# Nanobody substitutions against a DUF2960 family protein

Target, a DUF2960 family protein from Gammaproteobacteria: MARIVRYTYKSETKEIPFSFREFHGPFEAAAAAEGIDISDFDTMLKQVEMASNNPGAVKDFRHSYFTKLGFSKVRFVKED

Starting nanobody (VHH): EVQLLESGGGEVQPGGSLRLSCAASGFTFDDYIDSWYRQAPGKQREWVSVIFDASSTLYAESVKGRFTISRDNAKNTLYLQMSSLRAEDTAVYYCARFIVPDKRITLGSWGQGTLVTVKP

Structure prediction before any mutation:
Amino acid sequence: MARIVRYTYKSETKEIPFSFREFHGPFEAAAAAEGIDISDFDTMLKQVEMASNNPGAVKDFRHSYFTKLGFSKVRFVKED
Amino acid sequence: EVQLLESGGGEVQPGGSLRLSCAASGFTFDDYIDSWYRQAPGKQREWVSVIFDASSTLYAESVKGRFTISRDNAKNTLYLQMSSLRAEDTAVYYCARFIVPDKRITLGSWGQGTLVTVKP
Repeated sequence: MARIVRYTYKSETKEIPFSFREFHGPFEAAAAAEGIDISDFDTMLKQVEMASNNPGAVKDFRHSYFTKLGFSKVRFVKED
Repeated sequence: EVQLLESGGGEVQPGGSLRLSCAASGFTFDDYIDSWYRQAPGKQREWVSVIFDASSTLYAESVKGRFTISRDNAKNTLYLQMSSLRAEDTAVYYCARFIVPDKRITLGSWGQGTLVTVKP
């Protein structure tokens, strides 16, 4: 059963198919769909995750980062 | 191109304090994410702190409660206030700015760094 990610990017809402074989989560899939290269940030985020030992703070930082890129309401949606 | 210049390093006794500065210049971009890194002799460069905006800061566990990152946007300057310094904080400290041009977030430039030495 395929999963669907819904997201809003700069006032435009889109839905895309999602697979855990390709992406760790909905934020990464949304960035790829908009052609946004996050490789340098992903490298930093891994270092932050390891060094901070605080998954909640890393989650909040990732959210703030994607908001700065122009994303909002990034989530899985229920599918029939 | 963003240019970054670190300053404020020096020698201190254990328990001492220093304030590092990072002056940014060059092209203006829409948004920035600023961070401090450090590299001790014979070790890999490690992340120390990041600031996204005034309410969004994170710290490595090893410095949390002792270091404070801040930014003065009017002066285009990033700061790292270090207190309760320990021998293991001895390193060259670098600032880095992530810039967001054309749907890309990329690391800008590194300066030469500023050396902090905490005497054993």

The site is mostly helical. Target M44, V48, F61, Y65 and L69 offer hydrophobic surface, alongside polar D40, S64 and K68. The nanobody meets it with all three CDR loops and part of its framework. Numbering is sequential along each chain, not by an antibody scheme.

Structures and binding changes alike come from computer prediction, not from the lab. Each design is built on, and compared with, the best so far, called the parent sequence.

## D31N, L58Q, K103G, I105V

Binder D31 grazes target K68, L58 rests on target F61, K103 pairs backbones with target D37, and I105 lies against target Y65 and L69. Put simply, these substitutions are predicted to make the binder stick far less tightly. No reliable pose emerges, but polar glutamine may cover target F61 poorly.

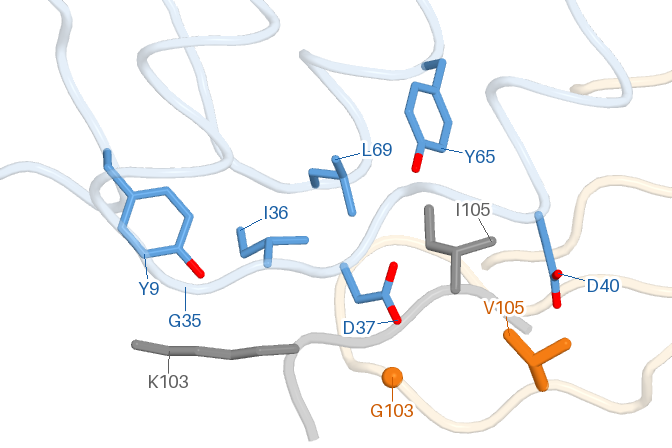
I105V and K103G on the parent's pose near target D37, Y65 and L69, with old side chains gray, new ones orange and target residues blue. Here and below, any dashes link polar atoms that lie close in one sampled model; the discussion ignores those that don't recur across predictions.

## D34E, A54D, S55G

Binder D34 in CDR1 and A54 and S55 in CDR2 make no lasting target contact. The variant is predicted to perform worse than the parent sequence. Its placement is uncertain, and the contacts do not explain the loss.

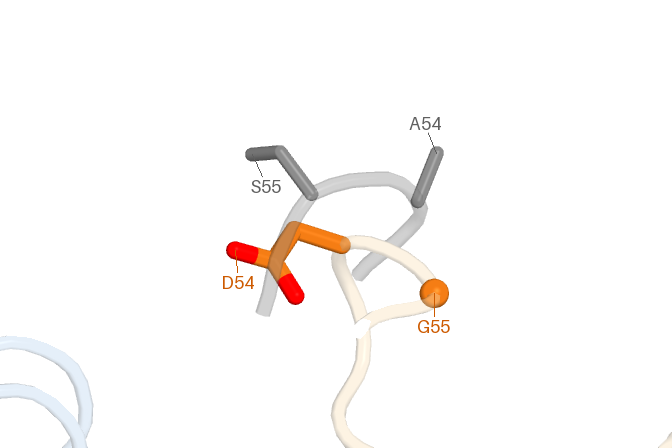
A54D and S55G, with no target residue close enough to draw.

## F52Q, F98W, K103S

Binder F52 lies against target F61, S64 and Y65, F98 against target D40 and M44, and K103 bonds to target D37's backbone. Carrying these substitutions, the binder is expected to bind far worse. The model cannot place it reliably. Losing one aromatic ring and enlarging another may spoil the fit.

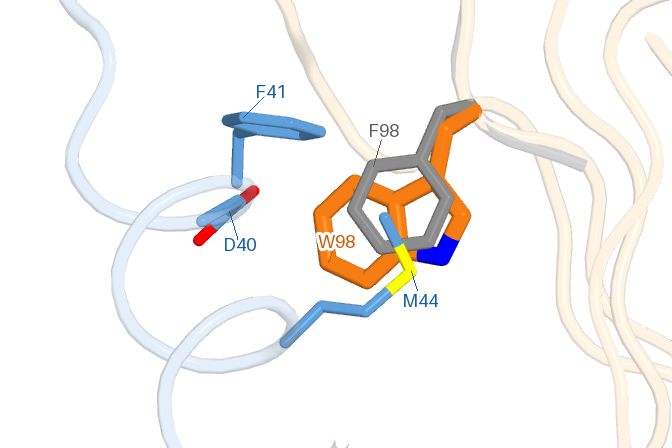
F98W on the parent's pose near target D40, F41 and M44.

## D31N, L58H, K103G, I105V

Binder D31, L58 and K103 meet target K68, F61 and D37 respectively, while I105 covers target Y65 and L69. Given these substitutions, the model expects improved binding, and this becomes the parent sequence.

Binder H58 contacts target D60 and F61 and hydrogen-bonds to target S64. Binder N31 and the Y32 backbone bond to target K68, V105 keeps isoleucine's partners, and G103 loses its backbone bond. Only position 58 differs from the first design, so histidine outdoes glutamine here, probably because its ring covers target F61 better.

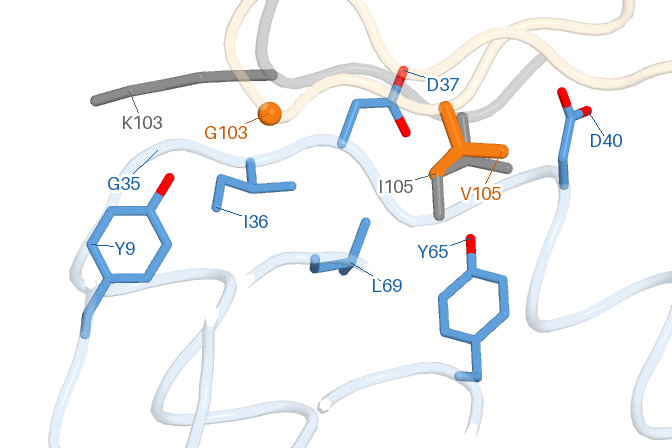
I105V and K103G near target Y9, I36, Y65 and L69.

## Y32N, G103E, R104S

Binder Y32 bonds through its backbone to target K68, G103 brushes target Y9, I36 and L69, and R104 grazes target D37. Under these substitutions, predicted affinity goes down. Binder E103 gains a salt bridge to target K10, but the pose shifts, N32 lacks the backbone bond, and F52 leaves target Y65 and K68. Those losses likely outweigh the new charge pair.

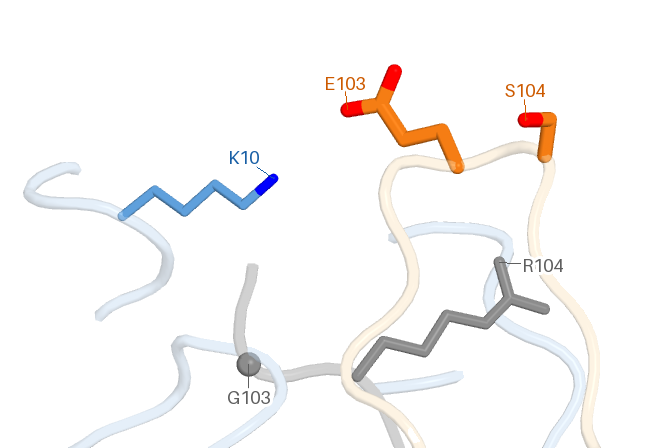
G103E and R104S near target K10, with the old binder laid onto the new pose.

## H58N, F98Q, L107F

Binder H58 contacts target D60, F61 and S64, F98 covers target D40 and M44, and the L107 backbone bonds to target D40. Put simply, the modelled binder sticks far less tightly. No dependable pose results. Trading two rings for amides may remove too much packing surface.

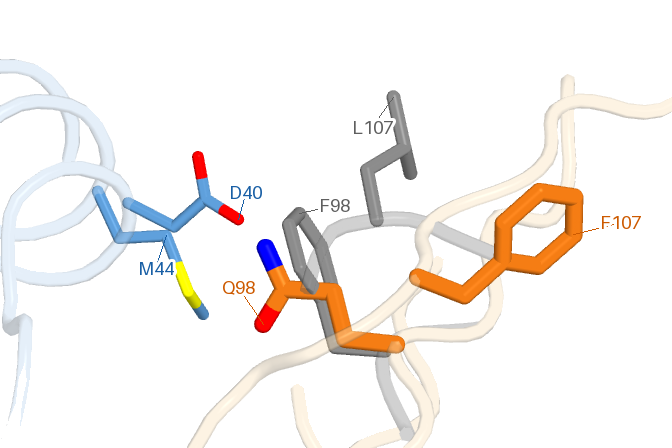
F98Q and L107F on the parent's pose near target D40 and M44.

## S56N, H58L, F98R

Binder S56 and H58 hydrogen-bond to target S64, and F98 rests on target D40 and M44. Against the target, this variant is predicted to perform better, and it becomes the parent sequence.

Binder R98 forms a salt bridge with target D40 and hydrogen bonds with target Y65 and the D37 backbone. Binder N56 keeps the bond to target S64, while L58 loses it but still covers target D60 and F61. A positive charge beside the aspartate plausibly drives the gain, though it is not tested alone.

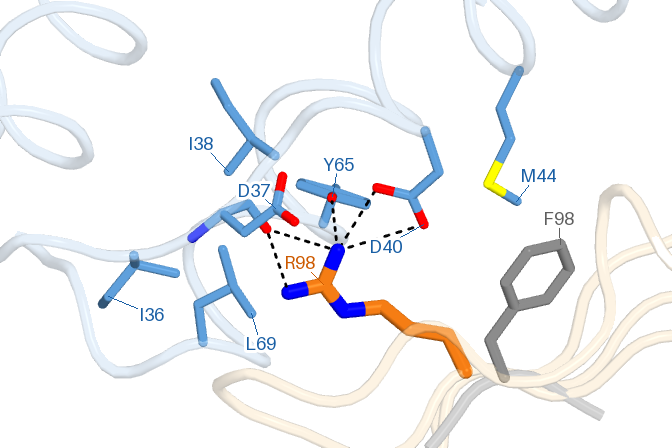
F98R near target D37, D40, M44 and Y65.

## V100I, P101E, G108Q

In the binder's CDR3, V100 sits against target K68 and L69, P101 skims target Y9 and I36, and G108 has no stable partner. Carrying these substitutions, the binder is predicted to bind far better, making it the new parent sequence.

Binder I100 keeps valine's partners, while E101 and Q108 make no lasting contact. Binder N31 and Y32 each gain a hydrogen bond to target K68, and V50 moves from target F61 to M44. The extra carbon may improve the fit, or the loop may settle differently; the contacts cannot say which.

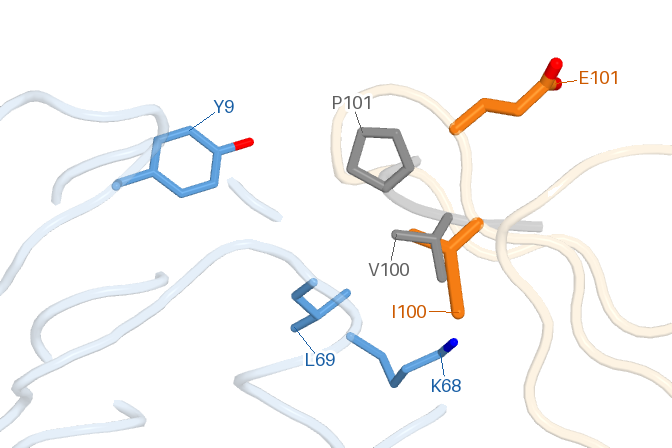
V100I and P101E near target Y9, K68 and L69.

## N56R, L58F, R98N, D102E

Binder N56 bonds to target S64, L58 covers target D60 and F61, and R98 and D102 form salt bridges with target D40 and K10 respectively. Given these substitutions, the model expects greatly diminished binding. Binder R56 and F58 retain their partners, but N98 offers target D40 only a hydrogen bond and E102 disengages. Losing both salt bridges is the likely cost.

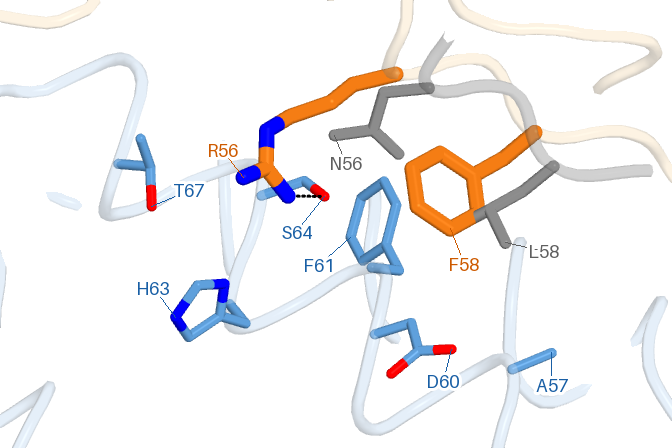
L58F and N56R near target D60, F61 and S64.

## N31D, N56S, R98V, V105I

Binder N31 and N56 bond to target K68 and S64 respectively, while R98 pairs with target D40 and V105 leans on it. Under these substitutions, computed affinity drops sharply. Binder D31 gains a salt bridge to target K68 and S56 keeps its bond, but V98 and I105 make only glancing contact. Short, neutral valine probably cannot replace arginine.

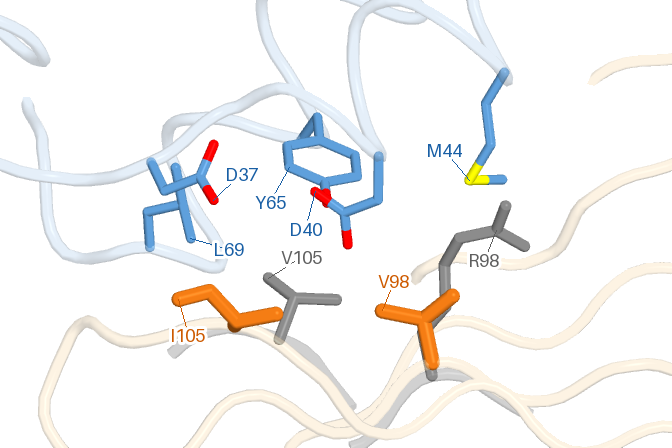
V105I and R98V near target D40, M44 and Y65.

## N31D, R98Y, I100V

Binder N31 bonds to target K68, R98 engages target D40 and M44, and I100 covers target K68 and L69. Put simply, these substitutions greatly loosen the predicted grip. Binder Y98 preserves the packing without the charge, and V100 no longer reaches target L69. The new salt bridge from binder D31 to target K68 apparently cannot compensate.

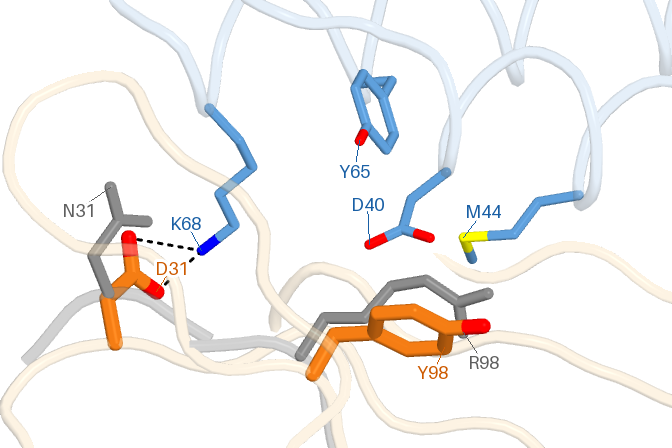
R98Y and N31D near target D40, M44 and K68.

## F52E, R98F, I100Y

Binder F52 spans target F61, S64, Y65 and K68, R98 pairs with target D40, and I100 meets target K68 and L69. The variant is predicted to perform far worse than the parent sequence. Binder E52 forms a salt bridge with target K68, but the pose shifts and binder N31, Y32 and Y100 lose their hold on that lysine. This disruption and the missing charge at binder position 98 may both contribute.

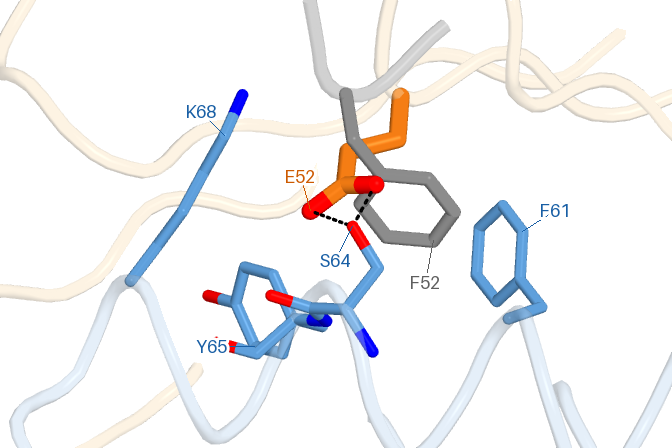
F52E near target F61, S64, Y65 and K68.

## Y32Q, V50Y, R98V

Binder Y32 bonds to target K68, V50 touches target M44, and R98 engages target D40 and M44. Carrying these substitutions, the binder is expected to bind far worse. Binder Q32 keeps the backbone bond and Y50 spreads onto target V48 and F61, but V98 leaves target D40. The lost salt bridge is again a likely cause.

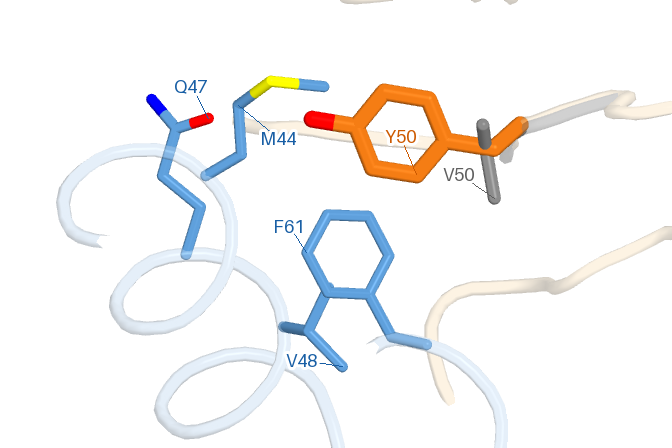
V50Y near target M44, V48 and F61.

## F52Q, L58V, I100Q

Binder F52, L58 and I100 together cover target F61, Y65, L69 and their neighbors. Given these substitutions, the model expects much weaker binding. It finds no trustworthy pose, plausibly because two glutamines and a shorter valine match this hydrophobic surface poorly.

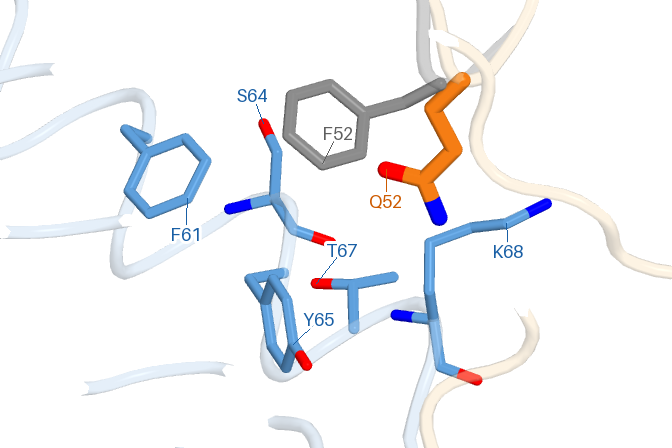
F52Q on the parent's pose near target F61, S64, Y65 and K68.

## N31D, N56S, D102N, V105I

Binder N31 and N56 bond to target K68 and S64 respectively, D102 pairs with target K10, and V105 rests on target D40. Under these substitutions, predicted affinity goes down. Binder D31 gains a salt bridge and I105 adds packing, but N102 only brushes target K10, Y32 loses its bond and I100 leaves target L69. Keeping binder R98 may explain why the drop is milder than in the similar design carrying R98V.

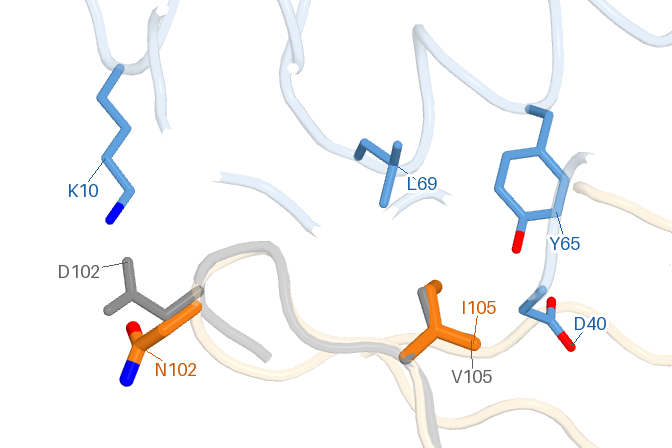
V105I and D102N near target K10, D40, Y65 and L69.

## I33L, S35T, G103A, L107K

Binder I33 nestles against target Y65 and K68, while S35, G103 and L107 touch the target only lightly. Put simply, these substitutions are predicted to make the binder stick far less tightly. The pose shifts, none of the new residues holds a contact, and binder Y37 leaves target Q47. Altered branching at position 33 or lost glycine flexibility could be responsible.

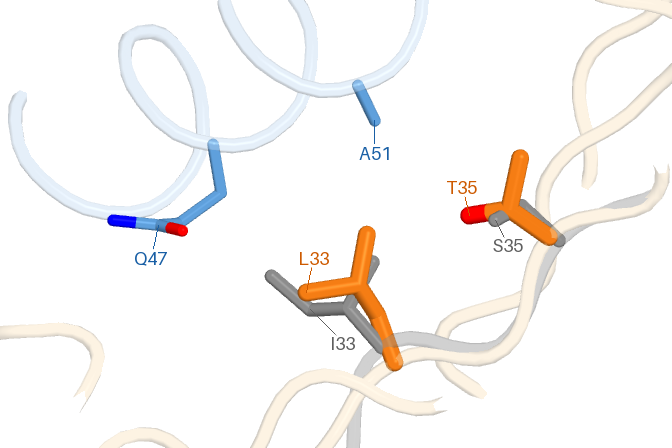
I33L and S35T with target Q47 and A51, the old binder laid onto the new pose.

## D31N, S56N, F98R, V100I, P101E, K103G, I105V, G108Q

The best design overall carries these substitutions and is predicted to bind far better than the start: EVQLLESGGGEVQPGGSLRLSCAASGFTFDNYIDSWYRQAPGKQREWVSVIFDASNTLYAESVKGRFTISRDNAKNTLYLQMSSLRAEDTAVYYCARRIIEDGRVTLQSWGQGTLVTVKP

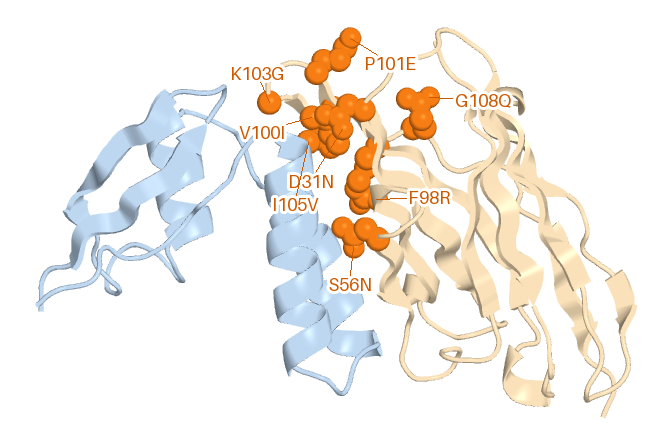
The final complex, with the target pale blue, the binder pale orange and changed side chains as orange spheres.

## What this target wants from a binder

Because substitutions come in groups, preferences at single positions are inferences. The predictions favor a hydrophobic center, with binder I33, F52, L58 and I100 over target F61, Y65 and L69, and framework W47 on target V48. Histidine also serves at binder position 58.

Around that center, they favor complementary charges: binder R98 facing target D40 and, more tentatively, binder D102 facing target K10. Neutral amides at binder positions 31 and 56 supply hydrogen bonds to target K68 and S64.

In the binder, the predictions argue against replacing R98, against glutamine at position 58, and against polar side chains at position 52. Designs that gain a salt bridge to target K68 while losing contacts elsewhere all fare worse, so a new charge pair needs weighing against what is lost with it.